# Substitutions in a minibinder against a DUF3019 protein

The target is a DUF3019 domain-containing protein from an unclassified Psychrosphaera, possibly one domain of it.

Target sequence: MNRFALIVFLTCFVVNAYGVEKPNVLAISPEMCVTHIGKEHCQLEFNIKVEFQDVTDFCIVIDDPHFVDCFVQTDKLLKRYSLPLTESTYLQIKDKNDELLAAQLLSVAKIKAKKTRPRRNLGWVLF

Starting minibinder: QNYIYEIRLSDDTTITIEQLDDGRANFFYSRNGKPLLQMLVDDADDVDDYIEEMKEIVEEYFDQ

This is the structural model for those sequences.
Amino acid sequence: MNRFALIVFLTCFVVNAYGVEKPNVLAISPEMCVTHIGKEHCQLEFNIKVEFQDVTDFCIVIDDPHFVDCFVQTDKLLKRYSLPLTESTYLQIKDKNDELLAAQLLSVAKIKAKKTRPRRNLGWVLF
Amino acid sequence: QNYIYEIRLSDDTTITIEQLDDGRANFFYSRNGKPLLQMLVDDADDVDDYIEEMKEIVEEYFDQ
Repeated sequence: MNRFALIVFLTCFVVNAYGVEKPNVLAISPEMCVTHIGKEHCQLEFNIKVEFQDVTDFCIVIDDPHFVDCFVQTDKLLKRYSLPLTESTYLQIKDKNDELLAAQLLSVAKIKAKKTRPRRNLGWVLF
Repeated sequence: QNYIYEIRLSDDTTITIEQLDDGRANFFYSRNGKPLLQMLVDDADDVDDYIEEMKEIVEEYFDQ
């Protein structure tokens, strides 16, 4: 009785090492959206590639703007999104228990609105 | 109907301009076929200015 229980315990220890699957690939392109100061948001249009070693249940999550897209039994994903960003935020890959598997920064760069550029009025420079 | 224009800056660098139906334009700066950054503008009147701004941002954030 006691020796059989020890064998079962060792088997369970191996299973515990399998508890969190991280993606092999998380790639986002483009990862930066540029807007002029004074715009309320930057509409980023990006492709995301997510790959796992084995099929996994996961969600793509962004807190602000609020965005959730979930997948079941998926090992390779290539998908396109368009989201309104007000500032840099993390795109997160989470499992069904809301545990973070991976994250990548989506960046917003805000540039000053330029006045009239003299070079635009120098048409001969464009020749 | 969206129109797409491509401008080659160098052997490895391209600008893609997506002209939207509402007059807006979406600029993508790509290196080796991979978009690095995107800029959506209200109109495409100042293409050369937008390209220069995108070059400056790439140089600041992606090049050292």

Every structure and binding outcome here is a prediction, with no experimental measurement behind it.

## Candidate 1

Problem: The starting design is the first incumbent, the best so far. How is binding affected by F62K in its helix?

Solution: Negatively, the prediction says. F62 rests against target M32, whereas lysine finds no lasting partner, and binder E53 loses its hydrogen bond to target H36. A charged side chain is probably a poor cover for the nonpolar methionine. F62 stays.

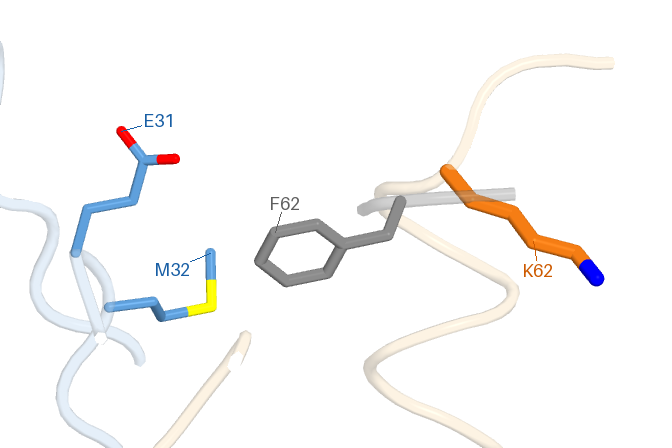
F62K near target E31 and M32, with the old side chain gray, the new one orange and target residues blue. Here and below, any dashes link polar atoms that lie close in one sampled model; the text counts only contacts that most of the models share.

## Candidate 2

Problem: Suppose we introduce I57V in the helix. What happens to binding?

Solution: Predicted binding increases greatly. Valine keeps isoleucine's contacts with target V34 and I111. Elsewhere, binder M39 and E53 now pack against target H36, and binder L40 against target Q43, while binder K34 slips off target S29. Removing one carbon may let the binder seat more snugly. This becomes the incumbent.

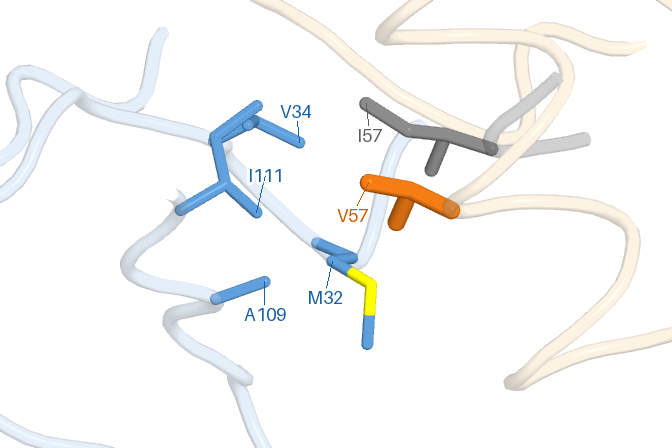
I57V with target M32, V34, A109 and I111.

## Candidate 3

Problem: Is the L40V variant, altered in strand 4, predicted to be the better binder?

Solution: No, it is predicted worse. L40 lies against target Q43, while valine only grazes Q43 and V34. Binder Q38 gains contact with target E45, but in this setting that apparently does not repay the lost reach. The incumbent stands.

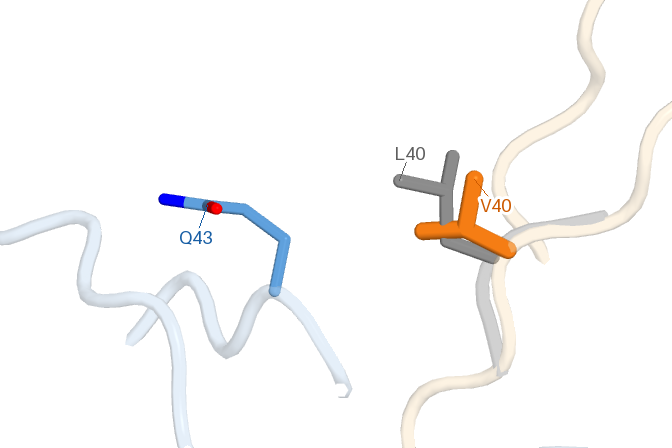
L40V beside target Q43.

## Candidate 4

Problem: How is binding affected by V57A in the helix?

Solution: Negatively, as modelled. Valine nestles against target V34 and I111, but alanine merely brushes V34. This hydrophobic spot seems to have a preferred size, with isoleucine too large and alanine too small. V57 stays.

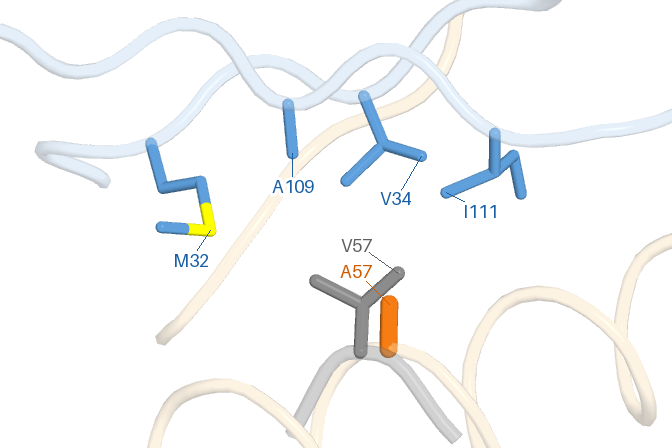
V57A with target M32, V34, A109 and I111.

## Candidate 5

Problem: We put L36W into strand 4. What happens to binding?

Solution: Predicted binding decreases sharply. L36 only skims target P30, E31 and M32. Tryptophan packs against E31, and its backbone hydrogen-bonds with those of E31 and M32. Despite these and other nearby gains, binder L37 loses target V34, and binder M39 and Y50 lose target H36. The bulky ring may anchor one end of the strand at the expense of central packing. It is dropped.

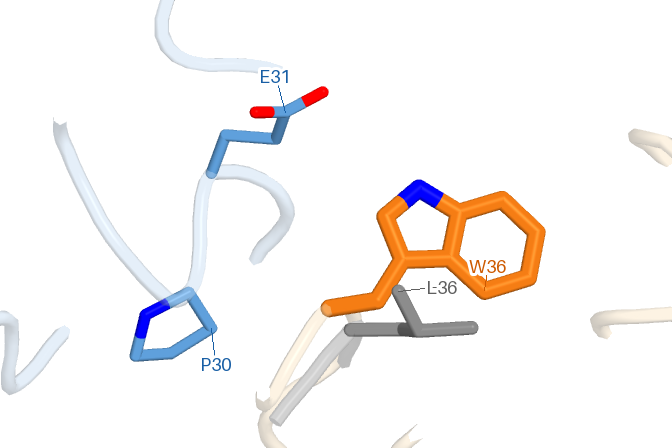
L36W beside target P30 and E31.

## Candidate 6

Problem: Is the variant with Y5R, P35A and A44V predicted to bind better?

Solution: No, it is predicted comparable. Binder positions 5 (strand 1) and 44 (a loop) have no steady target contact before or after. In strand 4, alanine preserves P35's backbone hydrogen bond to target S29 and its packing against target P30, so neither requires proline. The incumbent remains.

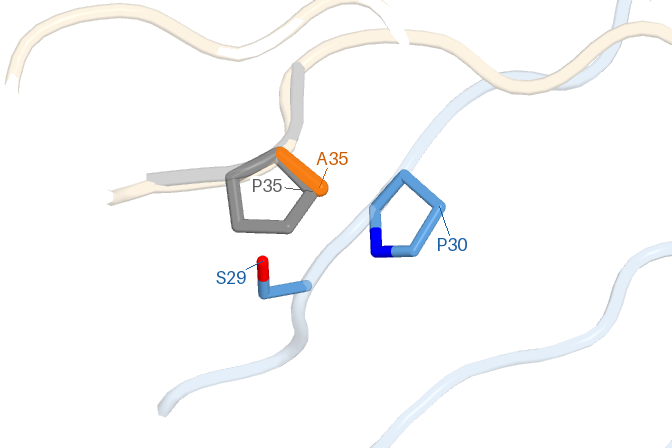
P35A beside target S29 and P30.

## Candidate 7

Problem: How is binding affected by D48P, D49E and Y50H, all in the helix?

Solution: Negatively, by prediction. Proline gives up D48's salt bridge to target R120, and histidine scarcely reaches target H36, where Y50 packs. E49 leans on target K114, which D49 only grazes. Binder M39 also loses target H36, binder V57 loses target I111, and binder E53 loses its hydrogen bond to the target K114 backbone. The helix seems less well seated, though no single substitution can be blamed. None is kept.

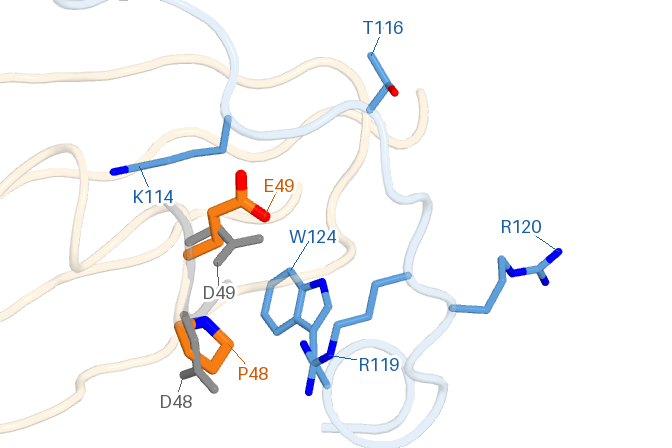
D49E and D48P with target K114, T116 and R120.

## Candidate 8

Problem: Suppose F28M, L36V and A44W go in together. What happens to binding?

Solution: Computed binding decreases. M28 in strand 3 keeps phenylalanine's contact with target P30, and loop position 44 stays clear of the target. V36 improves on leucine's glancing contacts, packing against target E31 and pairing backbones with target M32. But the binder shifts: its R24 gains a salt bridge to target E45, while its N26 and Q38 lose hydrogen bonds to target E45 and the target Q43 backbone, respectively. The shift may cost more than it gains, and the incumbent holds.

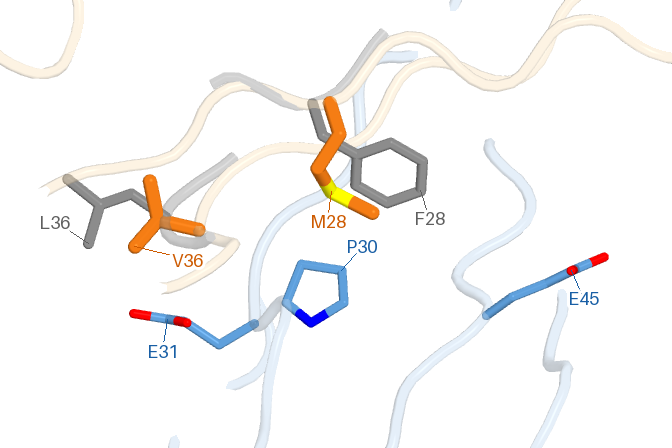
L36V and F28M with target P30, E31 and E45.

## Candidate 9

Problem: Is the variant with P35T, M39L and L40V, all in strand 4, predicted to bind better?

Solution: Yes, it is predicted better. T35 keeps proline's contacts with target S29 and P30. L39 holds target V34 but gives up methionine's contact with target H36. V40 trades target Q43 for C42 and forms a backbone hydrogen bond with V34. Binder D46 gains a salt bridge to target K115, and binder E53 reaches target A113. Since L40V alone fares worse, its neighbors probably help the strand pair more closely. All three enter the new incumbent.

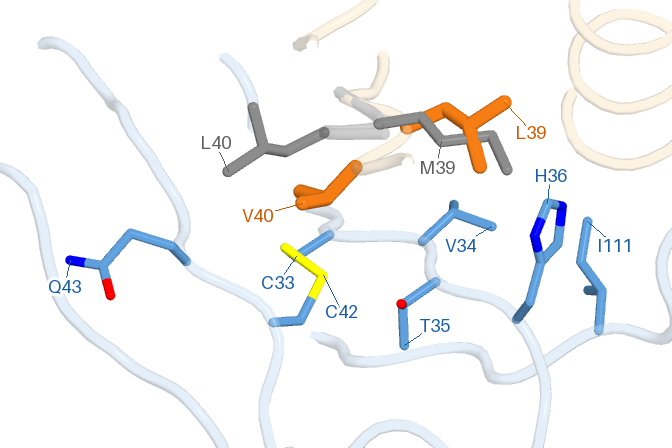
L40V and M39L with target V34, H36, C42 and Q43.

## Candidate 10

Problem: How is binding affected by L37R in strand 4?

Solution: Very negatively, in the prediction. L37 sits against target M32 and V34, and with arginine the binder cannot be placed reliably. Burying a long, charged side chain on this hydrophobic patch is probably too costly. L37 stays.

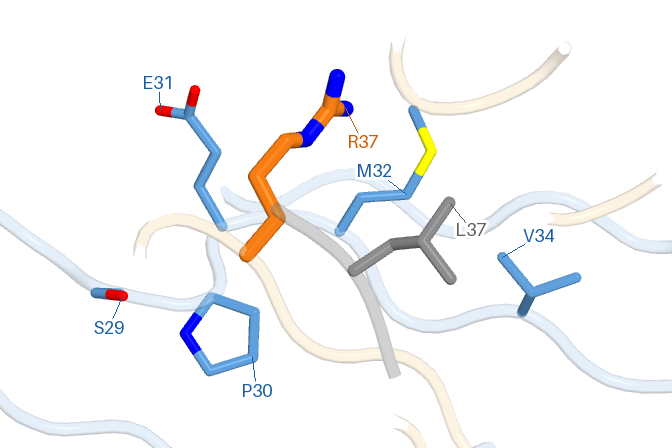
L37R, laid onto the earlier design's pose, with target P30, M32 and V34.

## Candidate 11

Problem: We introduce D49E alone in the helix. What happens to binding?

Solution: Predicted binding stays about level. Aspartate's hydrogen bond to the target T116 backbone gives way to glutamate's packing against target K115. Either acid seems to suit this lysine- and arginine-rich stretch. The incumbent keeps D49.

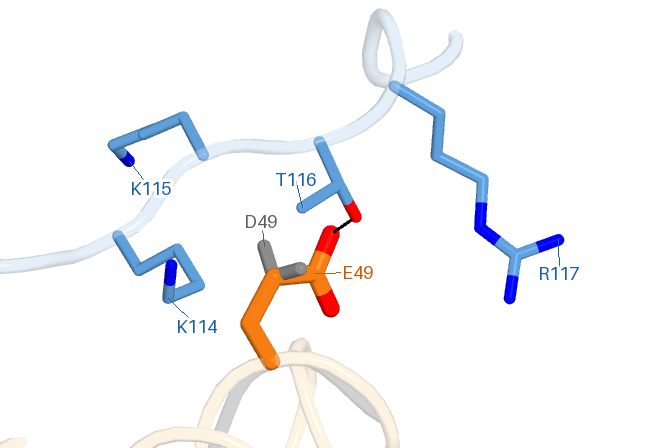
D49E with target K114, K115, T116 and R117.

## Candidate 12

Problem: Is the K34Y variant, altered in strand 4, predicted to be the better binder?

Solution: No, it is predicted comparable. Lysine hardly meets target S29, while tyrosine packs against it and hydrogen-bonds to the target I28 backbone. These extra contacts bring no clear gain, perhaps because they lie at the rim of the interface. K34 stays.

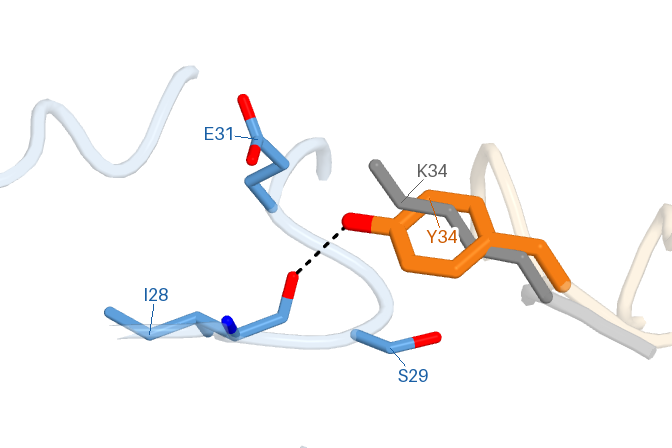
K34Y with target I28, S29 and E31.

## Candidate 13

Problem: How is binding affected by L36A, D49F and Y61F?

Solution: Very negatively, as computed. A36, like leucine, only skims target P30 to M32. F49 swaps the hydrogen bond to target T116 for packing against target K114 and R117. F61, in the helix, keeps target M32 and adds A109 and I111. However, binder N26, D46 and Y50 lose their holds on target E45, K115 and H36, respectively. The added packing apparently cannot replace these, and the substitution responsible is unclear. The incumbent stands.

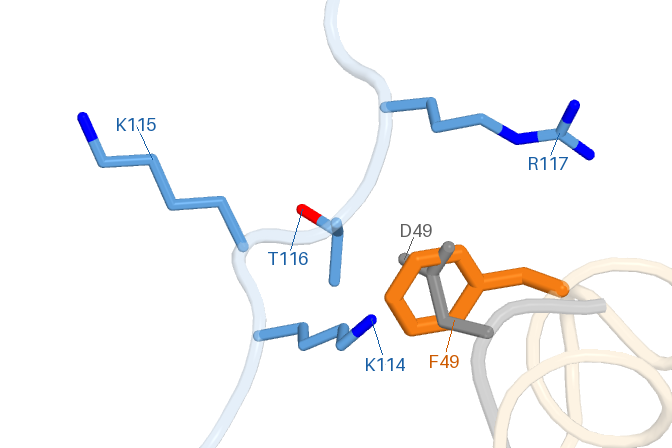
D49F with target K114, K115, T116 and R117.

## Candidate 14

Problem: Suppose we combine V41L, Y50F and E56Q. What happens to binding?

Solution: Predicted binding decreases steeply. Position 41 in strand 4 just grazes target H36 either way, and F50 keeps H36 while adding target I111. Neutral Q56 abandons E56's packing and salt bridge with target K114. The binder shifts, and its N26, V40 and D46 lose target E45, C42 and K115, respectively. The missing charge is a plausible contributor, though it is not tested alone. The set is rejected.

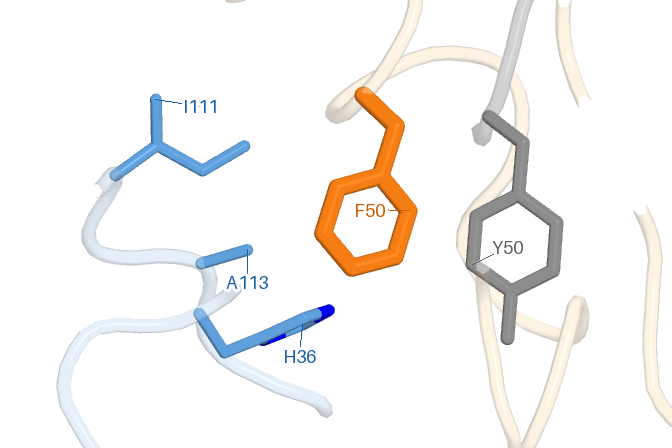
Y50F with target H36, I111 and A113.

## Candidate 15

Problem: Is the variant with L39P, E53T and Y61F predicted to bind better?

Solution: No, it is predicted far worse, with no trustworthy bound structure. In the incumbent, L39 covers target V34, Y61 covers target M32, and E53 spans target H36, I111, A113 and K114. Proline lacks a backbone NH and tends to disrupt strands, while threonine lacks glutamate's reach and charge. Either could be responsible, and nothing is kept.

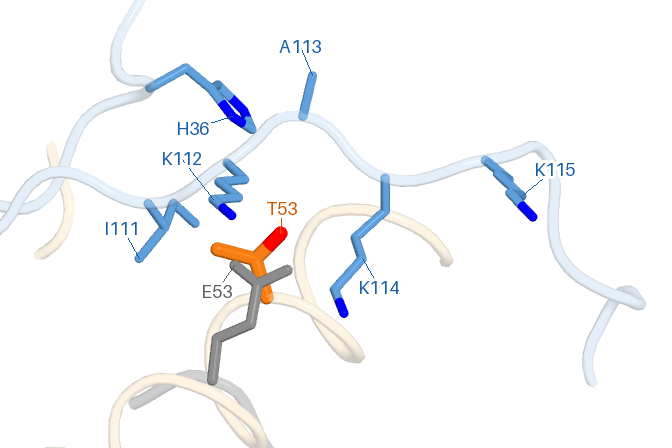
E53T with target H36, I111, A113 and K114.

## Candidate 16

Problem: How is binding affected by L39I, D49Y and F62L?

Solution: Very negatively, by prediction, and the binder's placement becomes uncertain. L39, D49 and F62 contact target V34, T116 and M32, respectively. The substitutions reshape two hydrophobic side chains and remove an acid beside a basic stretch. Their costs may add up, but no new contacts can be read to check this. The incumbent remains.

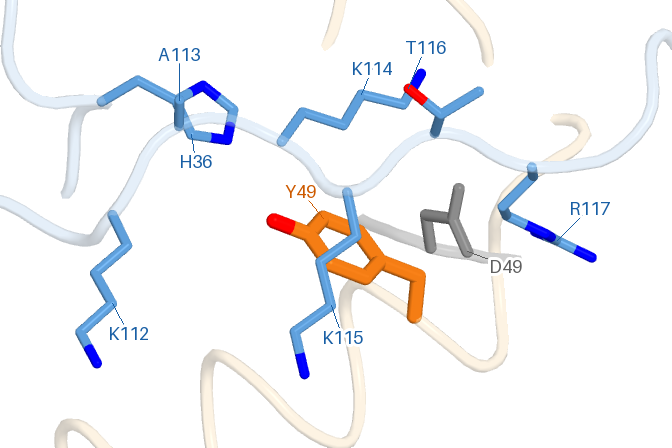
D49Y with target K114, K115, T116 and R117.

## Candidate 17

Problem: We introduce T35S, Q38W and V41N in strand 4. What happens to binding?

Solution: Predicted binding decreases drastically, and no dependable complex emerges. T35 meets target S29 and P30, and V41 only brushes target H36. Q38 does far more, pairing backbones with target M32 and V34, hydrogen-bonding to the target Q43 and E45 backbones, and packing against target L44. Tryptophan cannot reproduce its amide bonding, making Q38W the likeliest, though unproven, cause. All three are discarded.

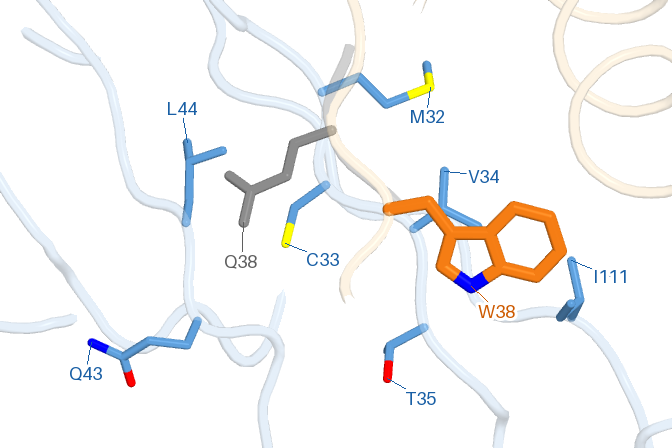
Q38W with target M32, V34, Q43 and L44.

## Candidate 18

Problem: Is the variant with D46N, E56I and F62A predicted to bind better?

Solution: No, it is predicted far worse. Loop residue D46 and helix residue E56 form salt bridges with target K115 and K114, and F62 covers target M32. None of their replacements keeps a steady contact. Binder Y50, E53 and V57 also lose target H36, A113 and I111, respectively, suggesting that the whole helix loosens. The incumbent holds.

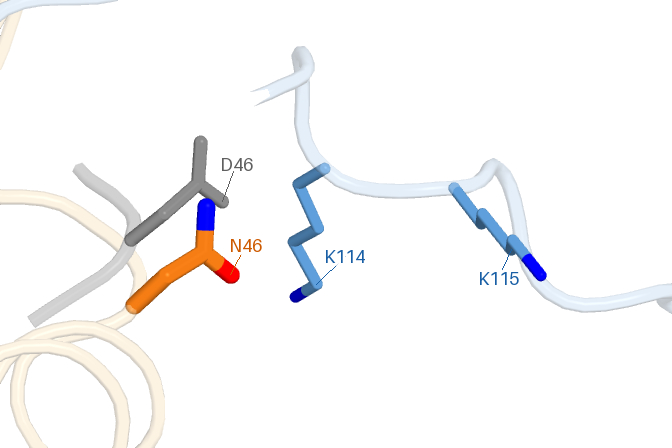
D46N beside target K114 and K115.

## Candidate 19

Problem: How is binding affected by E53R in the helix?

Solution: Negatively, as modelled. Arginine still packs against target I111 and K114 and bonds to the target K112 backbone, but forfeits glutamate's hydrogen bonds to target H36 and the K114 backbone. Binder V40 gains a backbone bond to target T35, while binder D46 loses target K115 and binder V57 loses target I111. A positive charge probably sits poorly among these lysines. E53 stays.

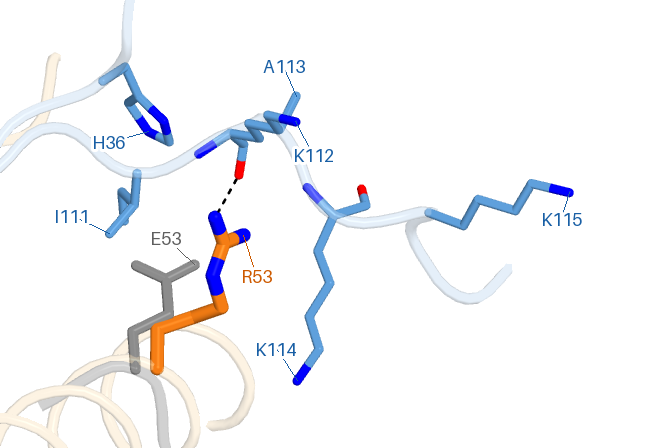
E53R with target H36, I111, K112 and K114.

## The best design and what the target favors

Candidate 9 is the overall best, carrying P35T, M39L, L40V and I57V. It is predicted to bind far better than the start, with a confidently modelled interface.

Final sequence: QNYIYEIRLSDDTTITIEQLDDGRANFFYSRNGKTLLQLVVDDADDVDDYIEEMKEVVEEYFDQ

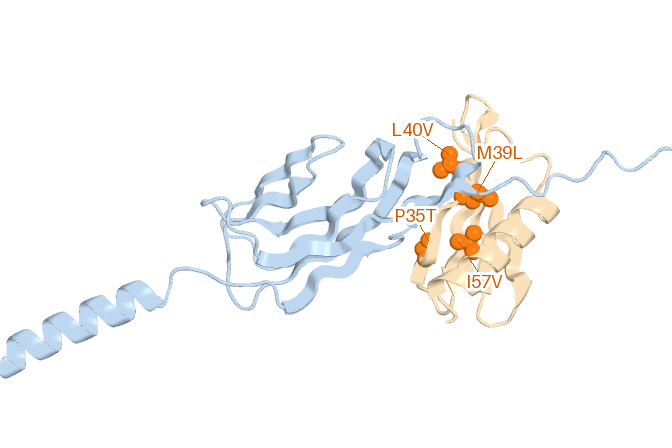
The final complex, with the target pale blue, the binder pale orange and side chains that differ from the start as orange spheres.

The predictions favor a binder strand paired along target M32 to V34. Binder Q38 supplies backbone pairing and a hydrogen-bonding amide, and V40 extends the pairing, though it is favored only in company with T35 and L39.

They also favor well-fitted hydrophobic side chains over target M32, V34 and I111: leucine at binder positions 37 and 39, aromatics at 61 and 62, and valine at 57 in preference to isoleucine or alanine.

Toward target H36 and the basic stretch around K114, they favor Y50 and the acids D46, E53 and E56, with either acid at 49. Of these, only E53 is shown to matter by a lone substitution.

The predictions argue against positive charges at binder positions 37, 53 and 62 and tryptophan at 36, and, less certainly, against proline at 39 and tryptophan at 38. Extra contacts at the rim bring little predicted benefit, so preserving the strand pairing and central packing comes first.